Fitting an antibody to a stress-response A/B barrel protein

A lysine stands out on a loop of the target, a bacterial stress-response A/B barrel domain-containing protein. More lysines and a partly hydrophobic helical surface complete the site faced by the binder, an antibody Fv. The structures here are computed, as are the binding outcomes judged from their interfaces; nothing is measured.

Target: MRLTCSLHILQRMQRVKHLGLLQFKEGVSEIQITMCFQALESLKVNIPGLLDLAHGPYAGAEGLNDHFSHAFIMTFEDTKALETYLPHPEHERVKSLVLPHIKKLIVFDFLA

Starting design: VH: QVQLVQSGAEVRKPGASVKVSCKASGDSDEVPLISWVRQAPGQGLEWMGGIYPEFGTTNYAQAFQGRVTITANESTSTAYMELSSLRSEDTAIYYCAREDVDLDTLAYWGAGTLVTVSS VL: DIQMTQSPSTLSASIGDRVTITCRASEGIDNYFAWYQQKPGKAPKLLIYKVSSLQSGAPSRFSGSGSGTDFTLTISSLQPDDFATYYCQQHLDGFYTFGGGTKLEIK

The predicted pose of the binder on its target:
Amino acid sequence: MRLTCSLHILQRMQRVKHLGLLQFKEGVSEIQITMCFQALESLKVNIPGLLDLAHGPYAGAEGLNDHFSHAFIMTFEDTKALETYLPHPEHERVKSLVLPHIKKLIVFDFLA
Amino acid sequence: QVQLVQSGAEVRKPGASVKVSCKASGDSDEVPLISWVRQAPGQGLEWMGGIYPEFGTTNYAQAFQGRVTITANESTSTAYMELSSLRSEDTAIYYCAREDVDLDTLAYWGAGTLVTVSS
Amino acid sequence: DIQMTQSPSTLSASIGDRVTITCRASEGIDNYFAWYQQKPGKAPKLLIYKVSSLQSGAPSRFSGSGSGTDFTLTISSLQPDDFATYYCQQHLDGFYTFGGGTKLEIK
């Protein structure tokens, strides 16, 4: 148990990081942007295996954001949790609310 | 200039289905809506629904919910609209239209596809 | 569903006239509003976007105005090329509704 438990802890399964970079359409209000991220936050309650969600406006000094104004990062328990999320009805509902306001979106998934 | 190329005219009997295609090009990192809009002879424009092709997310007009299915194939830059349980009232020109994300509305329109429903 | 009530349904006017077409939304739609021009046998063509912004290539005699629920298309001096049907359109929250159209006939 101790060695097997210690090896399991040291060999902890990598989480899946689901990163999105967003550029909102010109003229989208701060109120609408807030509503988009409130909709995104609702996924923390409704999506099995979604462990964490962070988001915010670009806060860097380098200006290397290529006009993307906002980002989110989700942490999923494992690859199966992400696969369950992608077609999930609550994910589709949130996309239907957010995508009308988006000019550009890049999604990038990695293990960490 | 963006060009939208639609499939050819269709003739169907009542109760059948029809599937119309629209080849639309665009910037791969932009999120434009591809819409379907129909116009019956002598009538106005009626939005049926749309799709965000990269994401597969669809929005449907309430009047068409349950009868229309909009899909996309990103590898071919093609959107599809399928209308089921056709009636004579579905005889119309079916347009595809693409959003320009900077103008934030349907800026690019196909030439239309005539669908005739007759017994 | 947001209803778009467009008036008049048909309008006859003389060359040189100032023409107005109105559209009313059943609820507030912010600036998610456009005007389209359609000539017989042709697809609709974007004329004005975001309420008042004139599309590239559209004549400067066309202008749009309004806010909230009430919107107006104005042609300051009607020309023969303006014979067409005009449609208003809202797209709040990614759901579109067109007005019933206004057929503009030149006397």
């Amino acid at each position: 148990m101790r060695l097997t438990c210690s090896l399991h802890i040291l060999q902890r399964m990598q989480r899946v990081k689901h990163l999105g970079l967003l550029q909102f359409k010109e003229g989208v209000s701060e109120i609408q942007i807030t509503m988009c991220f409130q909709a995104l936050e609702s996924l923390k309650v409704n999506i099995p295996g979604l462990l964490d969600l962070a988001h915010g406006p670009y806060a860097g000094a380098e200006g290397l954001n290529d006009h993307f104004s906002h980002a989110f990062i989700m942490t999923f328990e494992d690859t199966k949790a992400l696969e369950t999320y992608l077609p999930h009805p609550e994910h589709e509902r949130v996309k239907s609310l957010v995508l009308p306001h988006i000019k550009k979106l890049i999604v990038f998934d990695f293990l960490a | 200039q963006v060009q939208l190329v639609q499939s050819g005219a269709e003739v169907r009997k009542p109760g059948a289905s029809v599937k119309v295609s629209c080849k639309a090009s665009g910037d791969s990192d932009e999120v434009p809506l591809i819409s379907w809009v129909r116009q019956a002879p002598g009538q106005g424009l009626e939005w049926m629904g749309g799709i965000y092709p990269e994401f597969g997310t669809t929005n449907y007009a309430q009047a068409f919910q349950g009868r229309v299915t909009i899909t996309a194939n990103e590898s071919t830059s093609t959107a599809y609209m399928e209308l089921s349980s056709l009636r004579s009232e579905d005889t119309a020109i079916y347009y595809c239209a693409r959003e320009d994300v900077d103008l934030d509305t349907l800026a690019y329109w196909g030439a239309g596809t005539l669908v005739t429903v007759s017994s | 569903d947001i209803q778009m009530t467009q008036s008049p349904s048909t309008l006859s006017a003389s060359i040189g006239d100032r023409v107005t077409i109105t559209c009313r939304a059943s609820e507030g739609i912010d600036n998610y509003f456009a005007w389209y021009q359609q000539k017989p046998g042709k697809a609709p063509k974007l004329l004005i976007y975001k309420v008042s912004s004139l599309q590239s290539g559209a004549p400067s005699r066309f202008s749009g105005s309004g806010s909230g629920t009430d919107f107006t298309l104005t042609i300051s001096s009607l020309q023969p090329d303006d014979f067409a049907t005009y449609y208003c359109q809202q797209h709040l929250d990614g759901f579109y509704t067109f007005g019933g159209g206004t057929k503009l006939e030149i006397k």

Numbering runs sequentially along each chain rather than by an antibody scheme. Binder residues are marked heavy or light. Each round changes the running best, initially the starting design.

Round 1. Heavy Asp29, in CDR-H1, packs against and forms a salt bridge with target Lys104, while its backbone hydrogen-bonds to that of target Leu105. Would heavy D29N alter predicted binding?

Result: No, essentially not, so the running best stands. Asparagine keeps the backbone bond, gives up Lys104 and rests against target Ile106. This salt bridge appears dispensable, perhaps because the new packing offsets it.

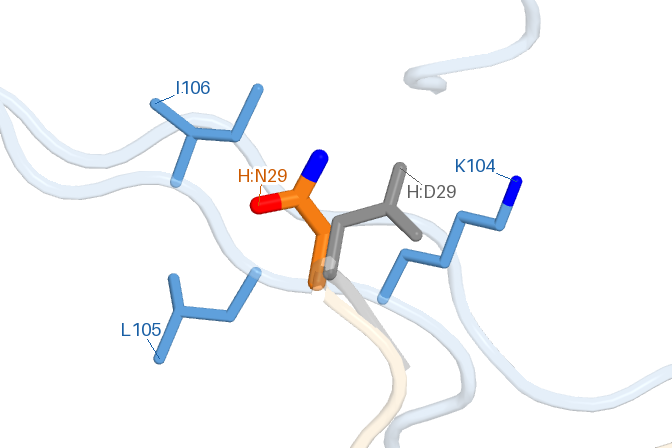
Heavy D29N beside target Lys104, Leu105 and Ile106, with the old side chain gray, the new one orange and target residues blue. Here and below, any dashes link polar atoms that lie close in one sampled model; the description keeps to bonds found in a majority of the models.

Round 2. Heavy Thr57, in CDR-H2, hydrogen-bonds to target Glu92 and Lys95 and lies against Lys95, Ser96 and Leu99, all helical residues. After heavy T57L, is the binder predicted to bind more or less avidly?

Result: Much less avidly, it seems, and the change is dropped. Leucine touches the same three residues but has no hydroxyl, and the hydrogen bonds vanish. Greasy bulk is probably a poor substitute for a small polar group beside charged side chains.

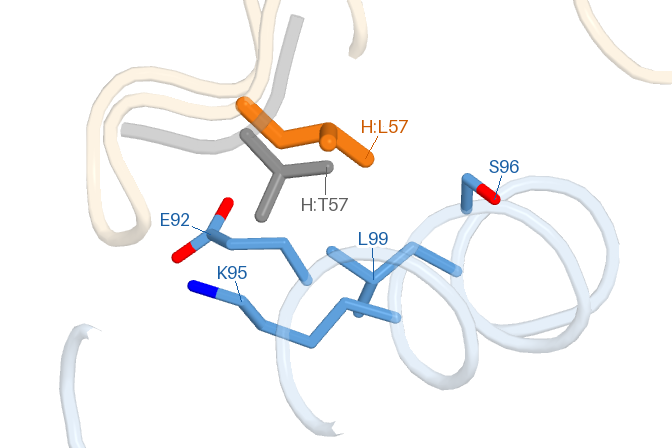
Heavy T57L with target Glu92, Lys95, Ser96 and Leu99.

Round 3. Light Gly94, in CDR-L3, only grazes target Pro100. Is the light G94P variant a stronger binder in the model?

Result: No, it is predicted to be far weaker and is discarded. The model cannot place it reliably on the target. So faint a contact hardly explains that; possibly the loop needs a backbone shape that glycine allows and proline forbids.

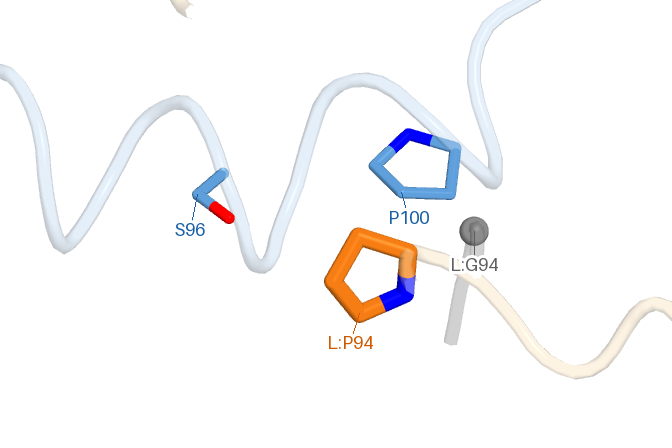
Light G94P laid onto the earlier design's pose, near target Ser96 and Pro100.

Round 4. Heavy Tyr52, in CDR-H2, rests on target Leu99 and Pro100. Would heavy Y52L leave predicted binding any different?

Result: Yes, much weaker, so tyrosine stays. No dependable arrangement of the complex emerges. Leucine is hydrophobic too, which suggests that this patch needs the reach and flat face of a ring.

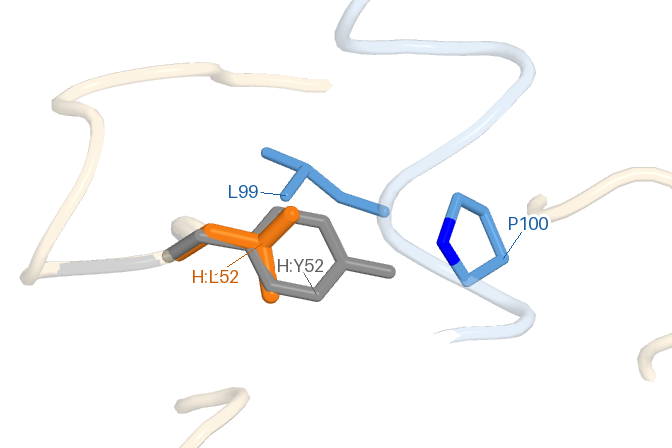
Heavy Y52L laid onto the earlier design's pose, against target Leu99 and Pro100.

Round 5. Light Tyr32, in CDR-L1, just brushes target His101. After light Y32Q, is binding expected to be more or less avid?

Result: Apparently neither, and tyrosine is retained. Glutamine finds no lasting partner, and heavy Asp104 stops packing against target Lys25. Neither contact seems to contribute much in this design.

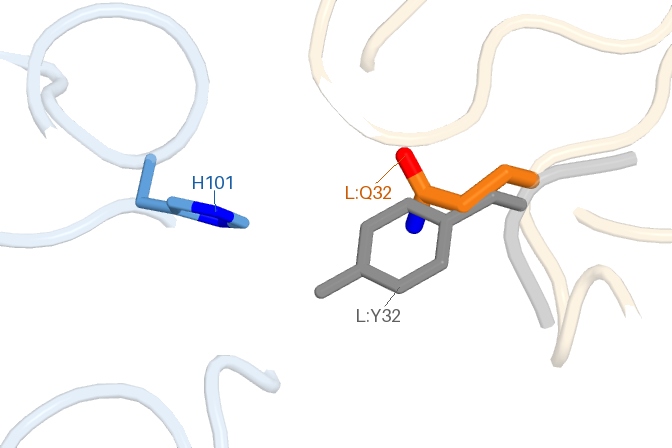
Light Y32Q near target His101.

Round 6. Heavy Asp104, in CDR-H3, lies against the loop residue Lys25 of the target and pairs with its charge. Is the heavy D104P variant predicted to be a stronger binder?

Result: No, it is far weaker in the model and is set aside. Proline still touches Lys25, without the salt bridge. Heavy Asp102 and Leu103 now engage target Glu26, and light Asp93 hydrogen-bonds to target His101. Meanwhile heavy Asp29 loses its bonds to target Lys104 and Leu105, and heavy Val31 leaves target Ile102. Such scattered effects suggest that proline, rigid and unable to offer lysine a polar side chain, shifts the whole fit.

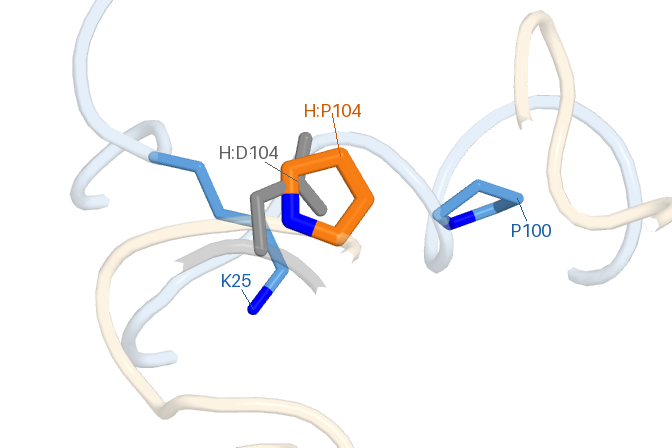
Heavy D104P with target Lys25 and Pro100.

Round 7. Heavy Glu99, in CDR-H3, also forms a salt bridge with target Lys25. Would heavy E99Y make a difference to modelled binding?

Result: Yes, it is predicted to be much weaker, and glutamate stays. The variant has no well-defined position on the target. Tyrosine removes the charge and adds bulk, and this round alone cannot separate the two.

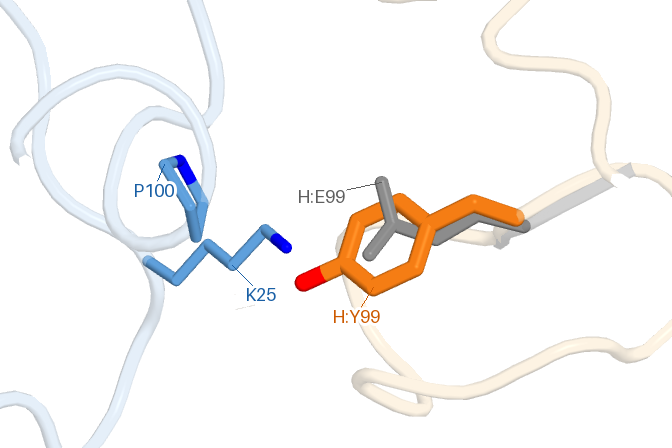
Heavy E99Y laid onto the earlier design's pose, with target Lys25 and Pro100.

Round 8. Aspartate carries the same charge as heavy Glu99 on a side chain one carbon shorter. After heavy E99D, is predicted binding more or less avid?

Result: Far less avid, it seems, and the running best is unchanged. Again the complex cannot be modelled with confidence. Charge alone is evidently insufficient, perhaps because the shorter side chain cannot reach target Lys25.

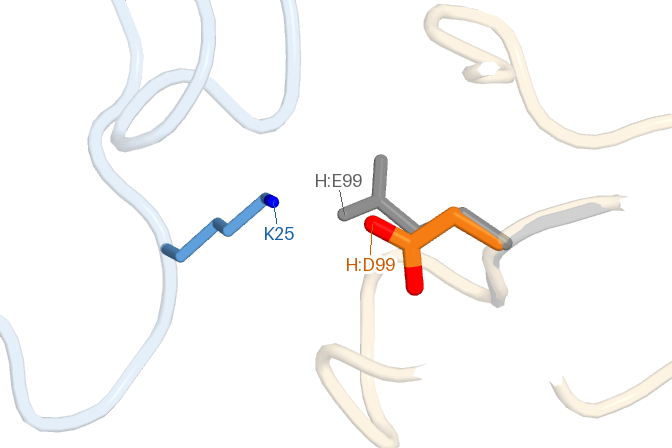
Heavy E99D laid onto the earlier design's pose, near target Lys25.

Round 9. Glutamine matches heavy Glu99 in length but would meet target Lys25 with a neutral amide. Is the heavy E99Q variant expected to be a stronger binder?

Result: No, the prediction is far weaker binding, with no trustworthy pose, so this change is also dropped. Together, the three replacements imply that the position needs both glutamate's charge and its length.

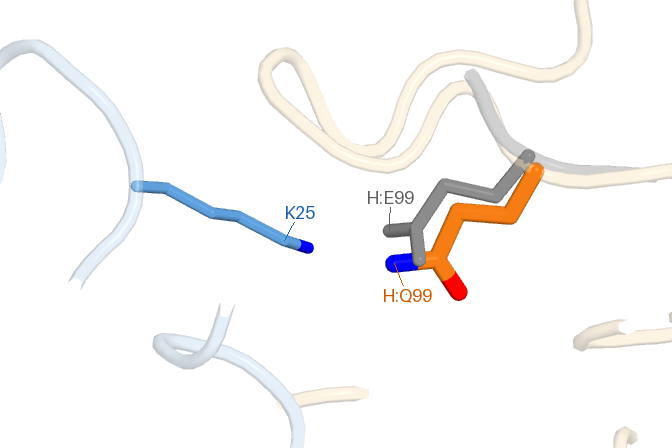
Heavy E99Q laid onto the earlier design's pose, near target Lys25.

Round 10. Light Phe33, in CDR-L1, has no consistent contact with the target. Would light F33L change how strongly the binder is predicted to bind?

Result: No, essentially not, and phenylalanine remains. Leucine stays clear of the target too, and presumably fills the same role within the antibody adequately.

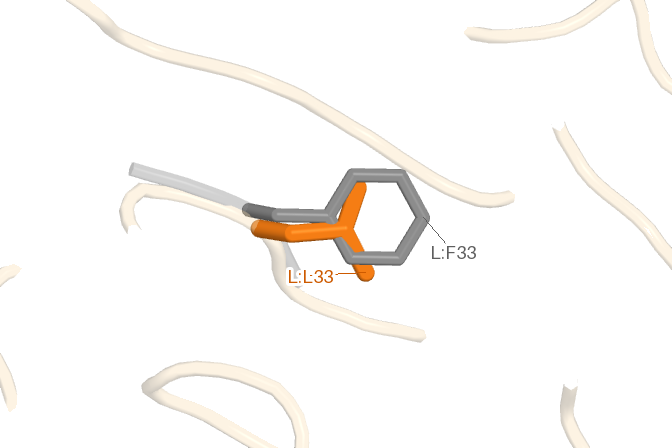
Light F33L, with no target residue close enough to be drawn.

Round 11. Heavy Asp104 still holds its packing and salt bridge with target Lys25. After heavy D104N, does the modelled binder bind more or less avidly?

Result: More avidly, it seems, and this variant becomes the running best. Asparagine packs against Lys25 and hydrogen-bonds to it. Light Tyr32 now packs against and hydrogen-bonds to target His101, and light Leu92 reaches target Gln32, although heavy Asp29 and Phe55 lose backbone hydrogen bonds to target Leu105 and Lys95, respectively. Proline and asparagine both remove the charge, so that loss alone cannot explain round 6. Asparagine keeps aspartate's shape and a polar link to the lysine, and may ease repulsion in an acidic loop, letting the light chain settle closer.

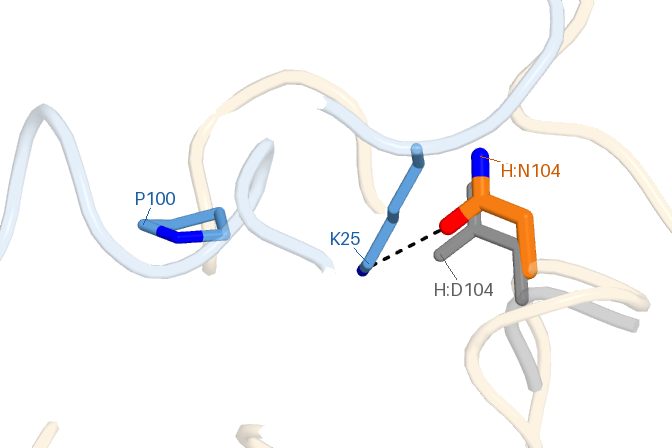
Heavy D104N with target Lys25 and Pro100.

Round 12. In the running best, which now carries heavy D104N, light Leu92 of CDR-L3 leans on the helical target residue Gln32. Is the light L92E variant a stronger binder by prediction?

Result: No, it is modelled as weaker, and leucine stays. Glutamate trades the packing for a hydrogen bond to Gln32. That bond may not repay the cost of drawing a charge out of water, especially next to light Asp93.

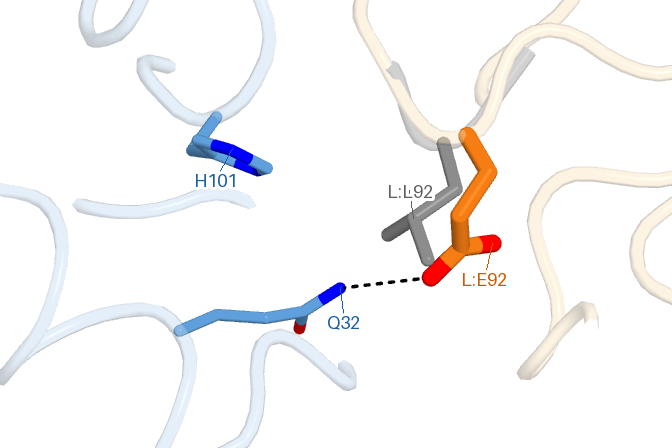
Light L92E with target Gln32 and His101.

Round 13. Heavy Val101, in CDR-H3, nestles against target Lys25 and Lys103. Would heavy V101W shift predicted binding from that of the running best?

Result: Yes, it is much weaker in the model, and the change is rejected. No convincing complex is obtained. The long stems of lysines can cradle a small hydrophobic group, but tryptophan is probably too large for the space.

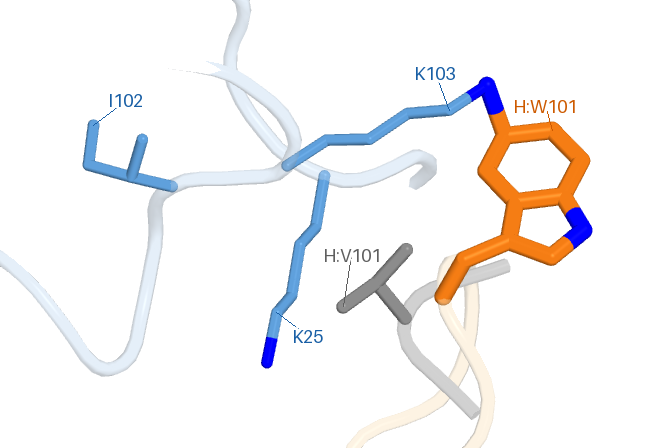
Heavy V101W laid onto the earlier design's pose, among target Lys25, Ile102 and Lys103.

Round 14. Light Phe95, in CDR-L3, makes no sustained contact with the target. After light F95K, is the binder expected to bind more or less avidly?

Result: More avidly, it seems, and the change joins heavy D104N in the running best. Lysine has no stable target partner either, and light Leu92 no longer packs against target Gln32. The contacts do not explain the gain; an indirect effect on loop shape is possible.

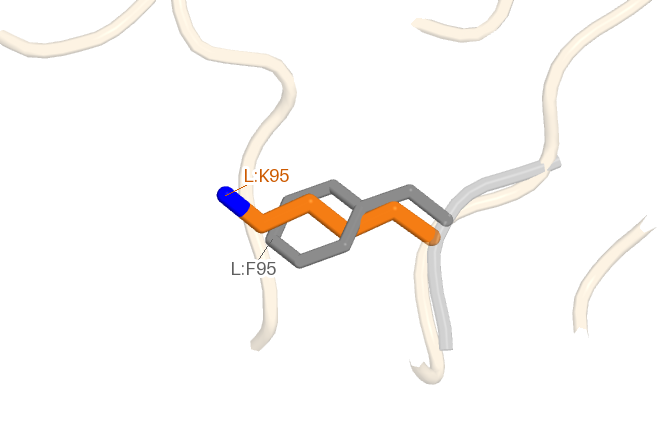
Light F95K, with no target residue close enough to be drawn.

Round 15. Heavy Val101 still sits against target Lys25 and Lys103, and serine is a smaller, polar alternative. Is the heavy V101S variant a stronger binder in the model?

Result: No, it is predicted to be far weaker, so valine stays. Serine scarcely reaches either lysine. CDR-H1 loosens as well: heavy Asp29 and Glu30 lose their salt bridges to target Lys104 and Lys103, respectively, and heavy Val31 stops packing on Lys103. Valine's snug fit may steady this whole stretch.

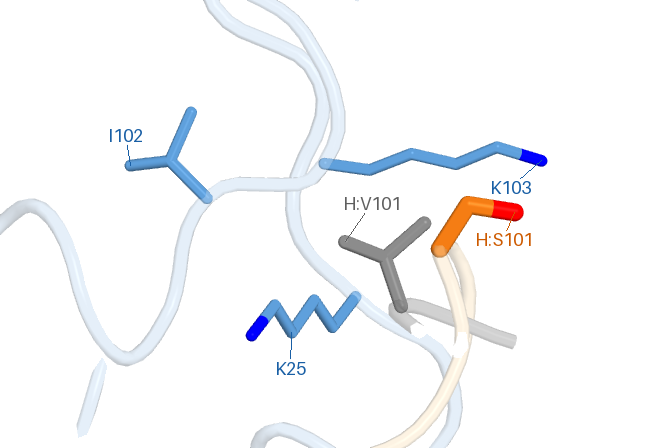
Heavy V101S among target Lys25, Ile102 and Lys103.

Round 16. Lysine would put a long, positive side chain where heavy Val101 meets target Lys25 and Lys103. Would heavy V101K leave predicted binding any different?

Result: Yes, much weaker, and the running best stands. The new lysine makes only glancing contact with Lys103. The same CDR-H1 salt bridges disappear, and heavy Glu30 comes away from target Lys104. Repulsion may contribute, but the explanation common to tryptophan, serine and lysine is that none supplies a compact hydrophobic plug.

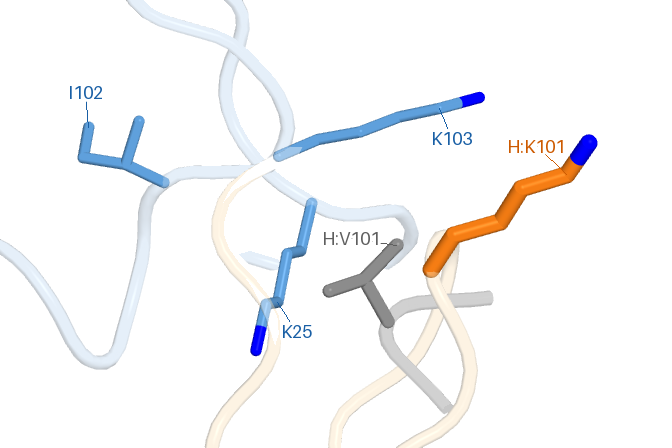
Heavy V101K among target Lys25, Ile102 and Lys103.

The best design overall carries heavy D104N + light F95K. It has a confidently modelled interface and is predicted to bind more strongly than the starting design.

Final design: VH: QVQLVQSGAEVRKPGASVKVSCKASGDSDEVPLISWVRQAPGQGLEWMGGIYPEFGTTNYAQAFQGRVTITANESTSTAYMELSSLRSEDTAIYYCAREDVDLNTLAYWGAGTLVTVSS VL: DIQMTQSPSTLSASIGDRVTITCRASEGIDNYFAWYQQKPGKAPKLLIYKVSSLQSGAPSRFSGSGSGTDFTLTISSLQPDDFATYYCQQHLDGKYTFGGGTKLEIK

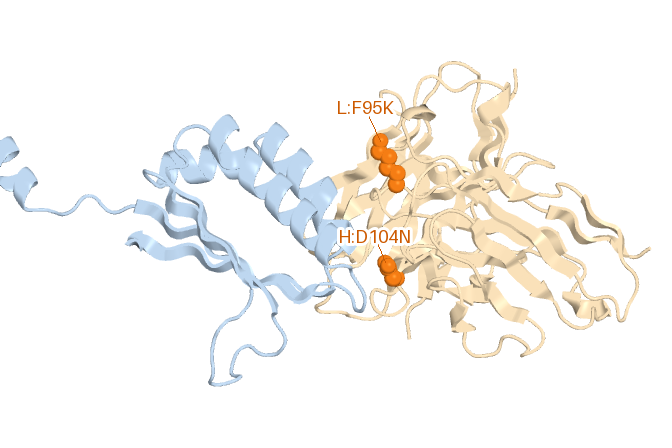
The whole final complex, with the target pale blue, the binder pale orange and the side chains that differ from the start as orange spheres.

The predictions favor a binder that surrounds target Lys25 with complementary side chains: glutamate at heavy 99 for charge and reach, valine at heavy 101 against both Lys25 and Lys103, and neutral, polar asparagine at heavy 104. On the helical surface, they favor the ring of heavy Tyr52 over target Leu99 and Pro100, and the hydroxyl of heavy Thr57 beside target Glu92 and Lys95. Heavy Glu30 and Asp102 pair with target Lys103 and heavy Phe55 covers target Leu99 and Leu105, though these positions are untested. Lysine is favored over phenylalanine at light 95 for unclear reasons, while heavy 29 and light 32 and 33 tolerate the changes tried in the starting design.

The predictions disfavor proline at heavy 104 or light 94, leucine at heavy 52 or 57, glutamate at light 92, shortening or neutralizing heavy Glu99, and a bulky, polar or positive replacement for heavy Val101. Even on this lysine-rich site, an acidic residue appears to earn its place only where its position and length suit its partner.